The target is a STAS domain-containing protein from a Gammaproteobacteria bacterium: MRRAEVAEPEPTRLRAAGPGSYLLEGRLVFGTAARLLAEGEAAFAGERGVVVDLSGVTRADSAGLALLLEWSLTARSAGREIRYRNLPAEITALATLAEVRTLLE

The starting design is a helical minibinder of 71 residues: SKKEEREKRMYIILNLFIAFFMLKDGDLTEETEKKIKNLGLPELLEIAQKYSEKYQDVDKSFKKLFKKVLQ

Computed backbone of the complex, before any changes:
């Protein structure tokens, strides 16, 4: 008996899409943010500039926004650039309301 | 209705603040998600204040913006 297909929407992950280029897929929520944080720290290490495309994100909440902010602030401290593309409307709305939009730029 | 919008805004901001620091502590999990999602504003405020005291020297830009909104 197998049930794997029923329980598996698109997997949540950070995927390399070229030099310094990444695609973020799936759900950016409390249950996934810590794993994604670790994945980004490993992937972005040694990169001088990083672009993360969020067009594959299907859901995001405050933990998702916290993830993106932590990546941005860590990059700034390391002298590294990080840019986000195709921010989900949920993230844009949360960032605007919390007045942290400029920290993602 | 204006009152409800302010409370929703406060809820969102407090959740962000708590999630941000739980992420830094390594405490952001499905278990803590369930706990946080069931809390009201007074409990969220208490948790956020504890983190604010714990992380006095973390990113001043973030703390400055967050403090402004919590007023």
């Amino acid at each position: 008996m197998r049930r794997a297909e029923v329980a598996e929407p698109e997997p949540t992950r950070l995927r390399a899409a070229g030099p310094g280029s990444y695609l973020l897929e799936g759900r950016l929520v409390f249950g996934t943010a810590a794993r994604l944080l670790a994945e980004g720290e490993a992937a972005f290490a040694g990169e001088r500039g990083v672009v993360v495309d969020l067009s594959g994100v299907t859901r995001a909440d405050s933990a998702g926004l916290a993830l993106l902010l932590e990546w941005s602030l860590t990059a700034r401290s390391a002298g590294r650039e990080i840019r986000y593309r195709n921010l989900p409307a949920e993230i844009t709305a949360l960032a605007t309301l919390a007045e942290v939009r400029t920290l993602l730029e | 209705s204006k009152k409800e919008e302010r409370e929703k805004r406060m809820y969102i901001i407090l959740n962000l603040f708590i999630a941000f620091f739980m992420l830094k502590d390594g405490d952001l999990t499905e278990e803590t998600e369930k706990k946080i999602k069931n809390l009201g504003l007074p409990e969220l405020l208490e948790i956020a204040q504890k983190y604010s005291e714990k992380y006095q020297d973390v990113d001043k830009s973030f703390k400055k913006l967050f403090k402004k909104v919590l007023q």

Its first helix carries most of the interface. Binder I12, I13, L16, A19, F20 and L23 lie against a largely hydrophobic surface, while R9 and K24 form salt bridges with target E99 and E70. Binder L28, in the following loop, rests on target F30, and D59 and F62 reach target L73 and L69.

Every structure and outcome here is a computed prediction, with no binding experiment behind it. Each candidate is made from, and compared with, the best design so far, called the template. Mutations always refer to the binder.

## Candidate 1: positions 20, 28, 33 and 68

Do F20L, L28F, E33Q and K68R together raise, lower or preserve binding? They are predicted to lower it sharply.

In the template, F20 lies across target A66, L69, E70 and L73. Binder L28 and E33 touch target F30, and K68 grazes target E99. The candidate has no reliable bound pose, so its new contacts are unknown. Removing a central ring while adding bulk at 28 may spoil the fit, but the mutations cannot be judged separately.

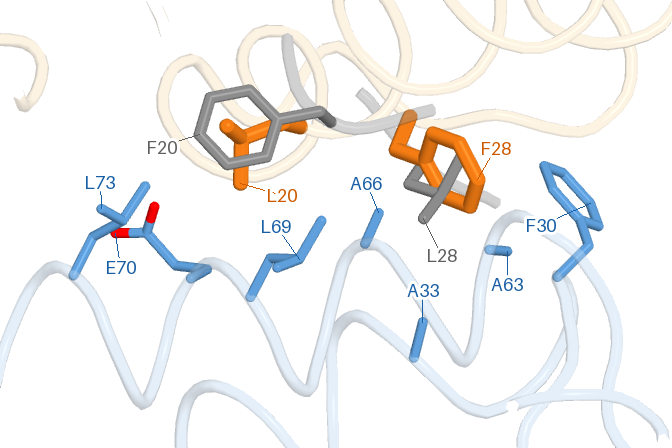
F20L and L28F near target F30, A66, L69, E70 and L73, with old side chains in gray, new ones in orange and target residues in blue. Throughout, dashed lines are the polar contacts of just the one model drawn; a bond that most other predictions lack is treated as absent in the text.

## Candidate 2: positions 24 and 65

Is K24S with L65Y affinity-enhancing, affinity-reducing or neutral? Strongly affinity-reducing, by prediction.

Serine is too short and lacks the charge to replace the salt bridge from K24 to target E70. Tyrosine adds a large ring where binder L65 only brushes target V100. Either could explain why no convincing complex emerges.

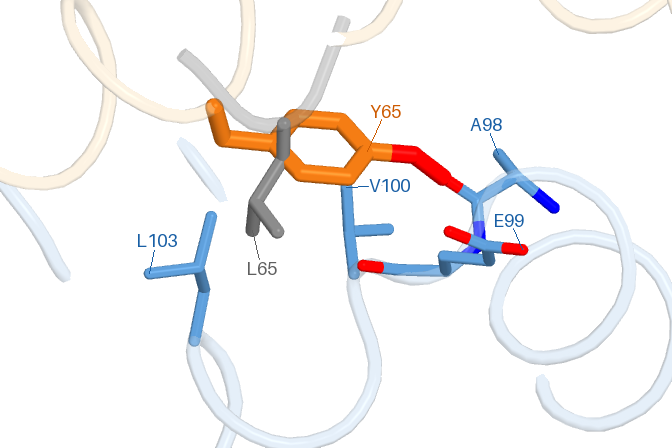
L65Y with target A98, E99, V100 and L103.

## Candidate 3: position 61

Consider S61T. What does it do to binding? It is expected to lower it.

Binder S61 hardly reaches target L103, whereas threonine, with its extra methyl group, packs against it. That looks helpful, so the contacts do not explain the decline.

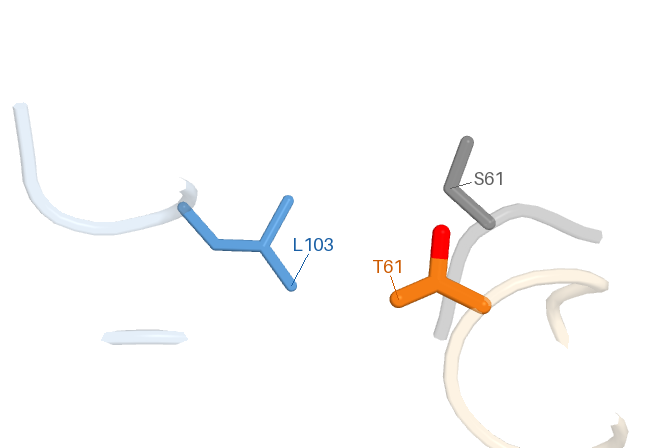
S61T beside target L103.

## Candidate 4: position 12

Should we worry about I12H? Yes, binding is predicted to worsen.

Binder I12 rests on target L94. Histidine keeps that contact and adds target L97, but a polar ring is probably a poorer partner for leucines than isoleucine is. Touching more of the target need not mean fitting it better.

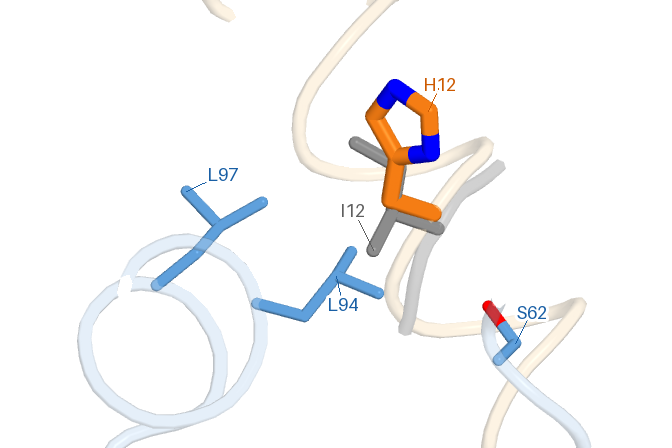
I12H with target S62, L94 and L97.

## Candidate 5: positions 16, 24, 28 and 33

Do L16Q, K24E, L28I and E33G leave affinity intact? No, predicted affinity drops steeply.

No dependable pose is found, and there are several suspects. Glutamine brings a polar amide to the patch formed by target L65, A66 and L69. Glutamate at 24 puts a negative charge opposite target E70. The other mutations alter side chains that cover target F30.

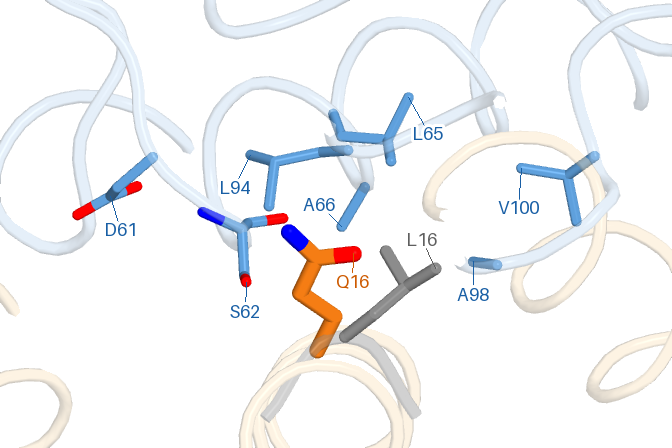
L16Q laid onto the template's pose, near target S62, L65, A66 and L94.

## Candidate 6: positions 16 and 20

What is the call on L16Y with F20I: keep, cut or indifferent? Cut; modelled binding is far worse.

Binder L16 and F20 sit a helical turn apart and share target A66 and L69. The pair of mutations enlarges the first and shrinks the second, and the binder can no longer be placed with confidence. Bulk at one position apparently does not replace bulk at the other.

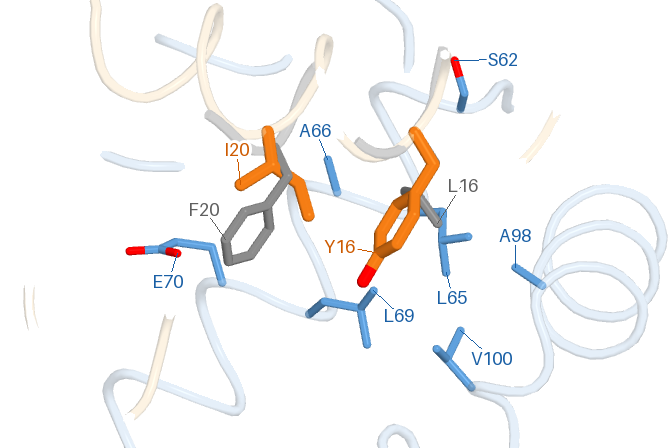
L16Y and F20I near target L65, A66, L69 and E70.

## Candidate 7: position 28

Does L28Y raise, lower or preserve binding? It lowers predicted binding greatly.

Binder L28 packs against target F30. Although aromatic rings often pair well, this mutation alone leaves no trustworthy pose. The site probably favors the shape of leucine over a larger ring with a polar tip.

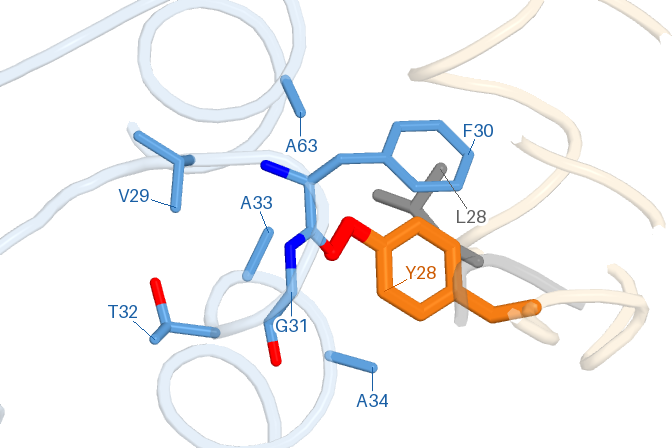
L28Y with target F30, G31, A33, A34 and A63.

## Candidate 8: positions 65 and 68

How should L65R with K68R be classified? As strongly affinity-reducing in the prediction.

Binder L65 and K68 only skim target V100 and E99, yet the candidate has no credible pose. Those light contacts explain little. Arginine at 65 may disturb the binder's own packing or place a charge too near hydrophobic surface.

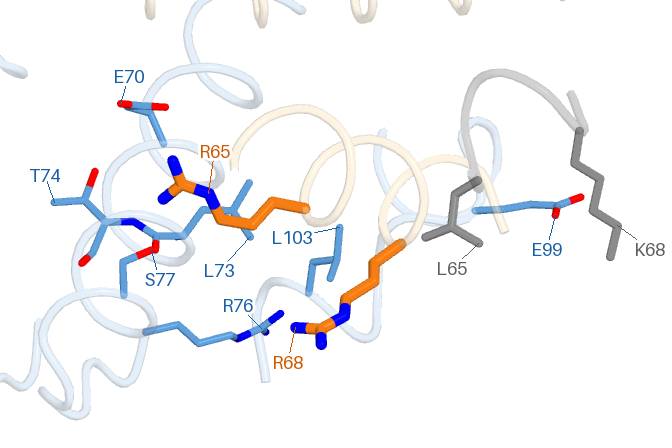
L65R and K68R laid onto the template's pose, with target E70, L73, E99 and L103.

## Candidate 9: positions 24 and 28

Consider K24E with L28N. Where does binding go? Far down, according to the prediction.

The lysine paired with target E70 becomes a like charge, and the leucine on target F30 becomes a small polar amide. Both changes plausibly hurt, but without a reliable pose their effects stay entangled.

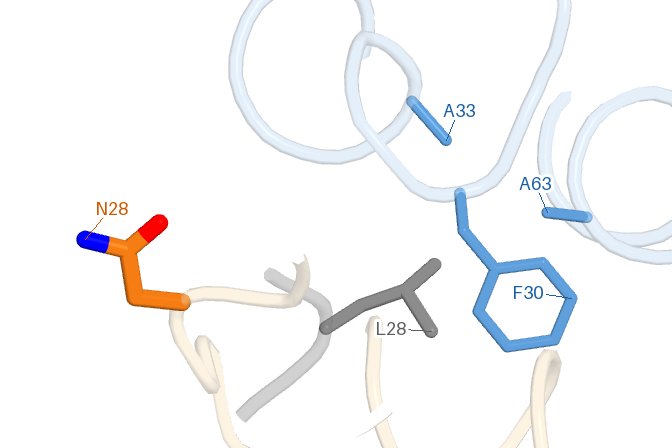
L28N laid onto the template's pose, beside target F30, A33 and A63.

## Candidate 10: position 20

Is F20Y cause for concern? No, it is predicted to enhance binding.

Tyrosine keeps the ring's contacts with target A66, L69, E70 and L73 and adds a hydrogen bond to E70. Elsewhere, binder A19 loses touch with target A63. The gain probably comes from supplying a polar partner for the glutamate without giving up hydrophobic packing. F20Y joins the template.

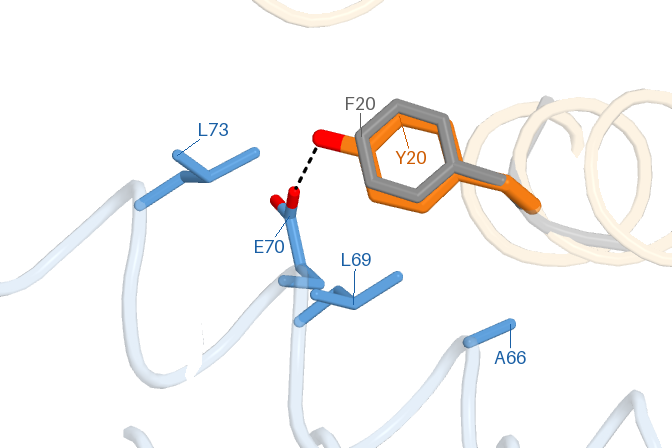
F20Y with target A66, L69, E70 and L73.

## Candidate 11: positions 15 and 28

Does affinity stay intact with N15I and L28V? No, computed affinity drops.

Position 15 just grazes target S62 before and after. In this template L28 touches both target F30 and A63, while the shorter valine reaches only F30. That lost reach is a likely cause, though it is not tested alone.

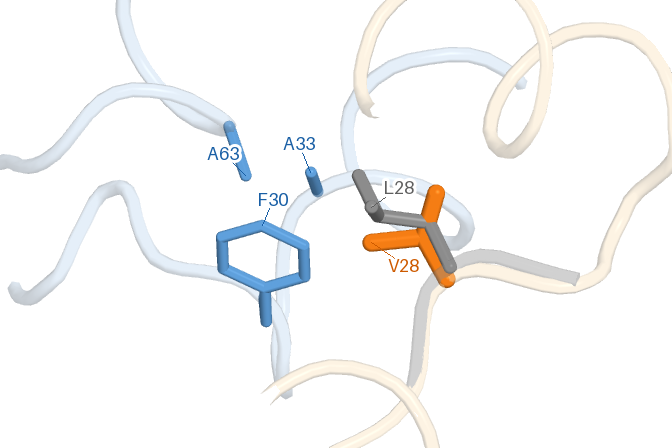
L28V with target F30, A33 and A63.

## Candidate 12: positions 9, 16, 28 and 33

Keep, cut or indifferent on R9Y, L16M, L28E and E33K? Cut; binding is predicted to fall a long way.

Tyrosine cannot reproduce the salt bridge from R9 to target E99, and glutamate at 28 brings charge to target F30 and A63. Methionine at 16 stays hydrophobic, and lysine at 33 removes a like charge near target D61. No firm pose results, and any benefit from those last changes is hidden.

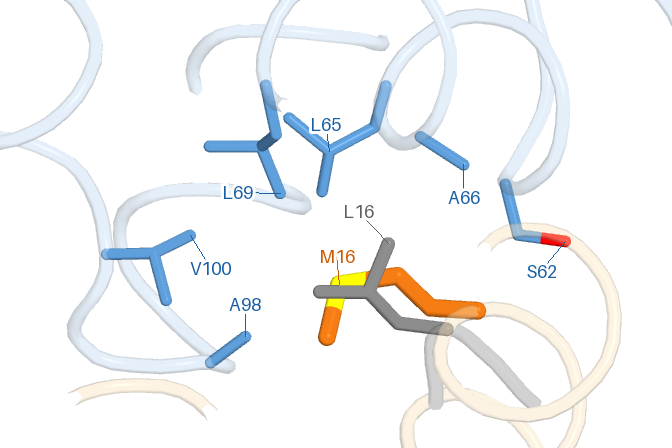
L16M near target L65, A66, L69 and A98.

## Candidate 13: positions 16, 61, 62 and 66

Do L16I, S61T, F62I and F66A raise, lower or preserve binding? They raise predicted binding by a large margin.

Position 16 shifts from target L65, A66 and L69 to target S62, L65 and L94. Binder T61 packs on target V100 and L103, where serine makes no lasting contact. Position 62 moves from target V100, its partner in this template, to target L73. Position 66 has no stable target contact either way.

Elsewhere, binder R9 and I13 gain target L97, and K68 gains target E99. Binder I13 leaves target A98, and A19 leaves target F30. Smaller side chains at 62 and 66 may let the helices settle differently, but no single mutation can take the credit. S61T alone was unfavorable earlier, so context seems to matter. All four are carried forward.

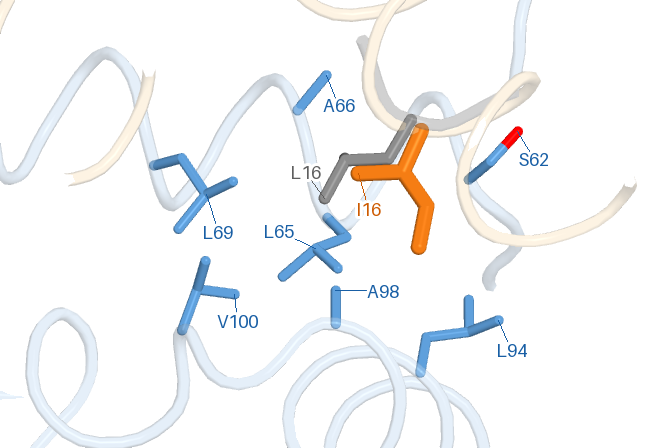
L16I with target S62, L65, A66, L69 and L94.

## Candidate 14: positions 13 and 15

Is I13E with N15I enhancing, reducing or neutral? Affinity-enhancing, as modelled.

Glutamate at 13 still packs on target L97, presumably through its carbon stem, and I15 lightly brushes target F30 as well as S62. The clearer changes lie elsewhere. Binder A19 regains target F30, K64 forms a salt bridge with target E99, and K68 trades its packing on E99 for a hydrogen bond to the backbone of target L97. The benefit may therefore be indirect. Both mutations enter the template.

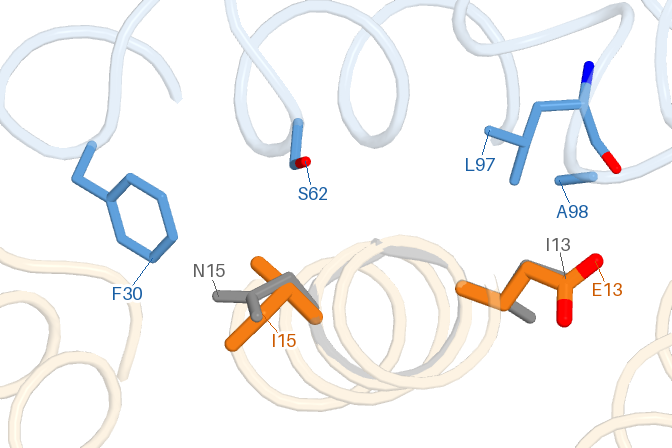
I13E and N15I with target F30, S62, L97 and A98.

## Candidate 15: positions 28, 29, 64 and 65

Consider L28R, T29M, K64L and L65I. How does binding respond? It is expected to fall sharply.

Arginine replaces the leucine on target F30 and A63, next to T29, which scarcely meets F30. Leucine at 64 cannot form the salt bridge to target E99, and isoleucine reshapes the side chain resting on target A98. No convincing pose remains, perhaps because separate parts of the interface are disturbed at once.

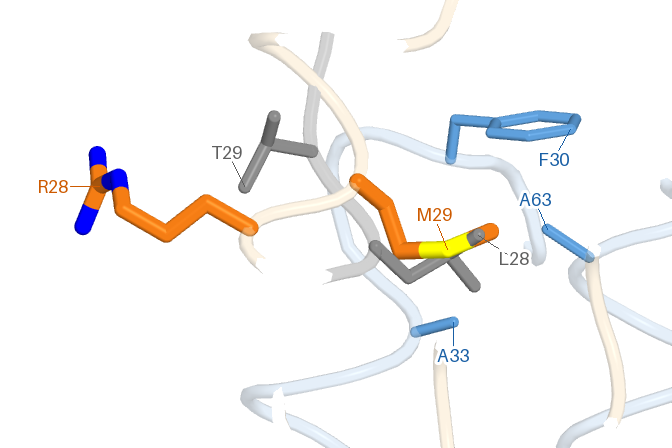
L28R and T29M laid onto the template's pose, near target F30, A33 and A63.

## Candidate 16: positions 11 and 48

Should Y11K with A48L worry us? Yes, predicted binding weakens.

Neither position holds a contact with the target, before or after. Even so, binder E13 moves from target L97 to A98, and F17 gains target A98 and V100. Binder T61 loses target V100, and K64 loses its salt bridge to target E99. Changes within the binder's fold probably shift how its helices meet the target.

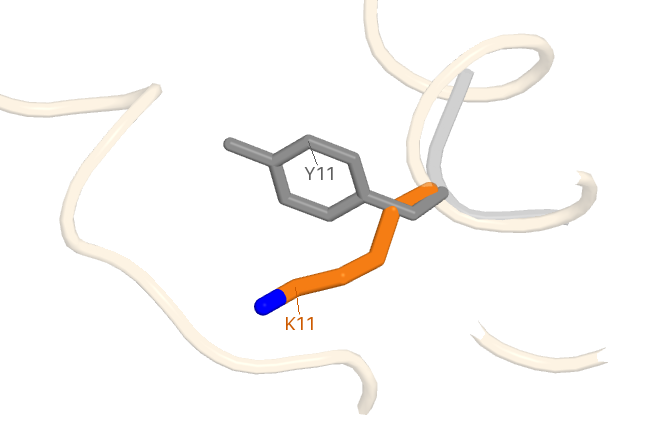
Y11K, with no target residue close enough to be drawn.

## Candidate 17: positions 20 and 59

Do Y20L and D59H leave affinity intact? No, a large drop is predicted.

Leucine lacks both the ring that spans target A66, L69, E70 and L73 and the hydroxyl suited to bonding with E70. D59H changes another neighbor of target L73. The candidate has no reliable pose; the lost tyrosine is a plausible cause, but histidine may contribute.

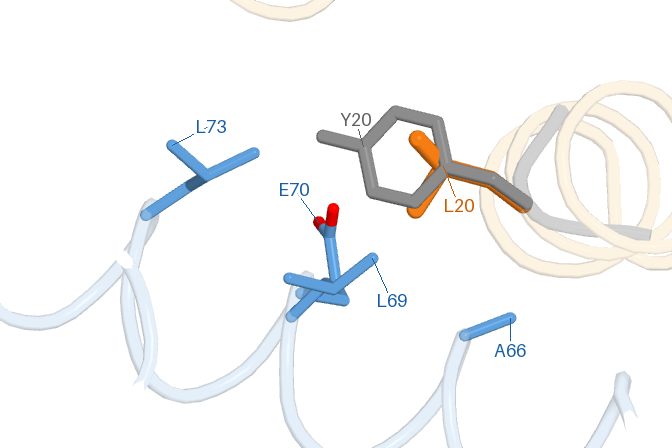
Y20L with target A66, L69, E70 and L73.

## What this target wants

The best design is candidate 14, which carries I13E, N15I, L16I, F20Y, S61T, F62I and F66A. Its predicted binding is far better than that of the start, and its interface is modelled with confidence.

Its sequence is: SKKEEREKRMYIELIIFIAYFMLKDGDLTEETEKKIKNLGLPELLEIAQKYSEKYQDVDKTIKKLAKKVLQ

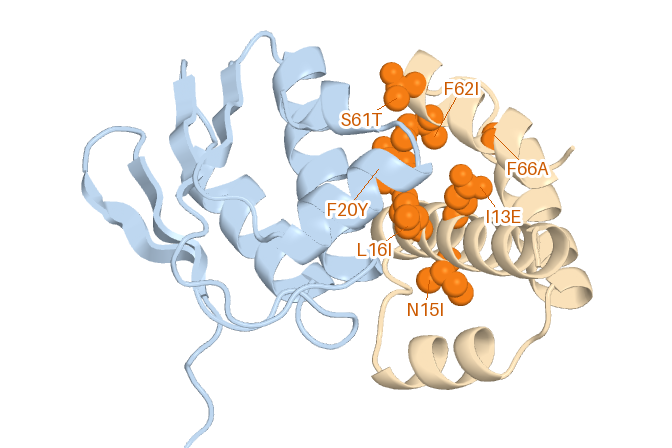
The final complex, with the target in pale blue, the binder in pale orange and side chains that differ from the start as orange spheres.

The predictions favor a hydrophobic center on the first helix. Binder I16 meets target L65, L94 and A98, I12 meets target L97, and L23, never varied, covers target A33, A34, L37, A66 and L67. Position 20 does best as tyrosine, which packs and also hydrogen-bonds to target E70. Leucine is favored at 28, where it joins binder A19, E33, I36 and K37 around target F30.

On the fourth helix, the favored combination has compact side chains: T61 on target V100 and L103, I62 on target L73, and alanine at 66, with L65 retained against target A98. Positive charges border the interface. Binder K24 pairs with target E70, K64 and K68 pair with target E99, and R9 and K68 bond to the backbone of target L97.

The predictions argue most directly against tyrosine at 28 and histidine at 12. Other replacements at 28, loss of the ring at 20, removal of the lysine at 24 or 64, and changes at 65 also accompany poorer results, though only in combination with other mutations. Even positions away from the target deserve care, since changing them can rearrange the modelled interface.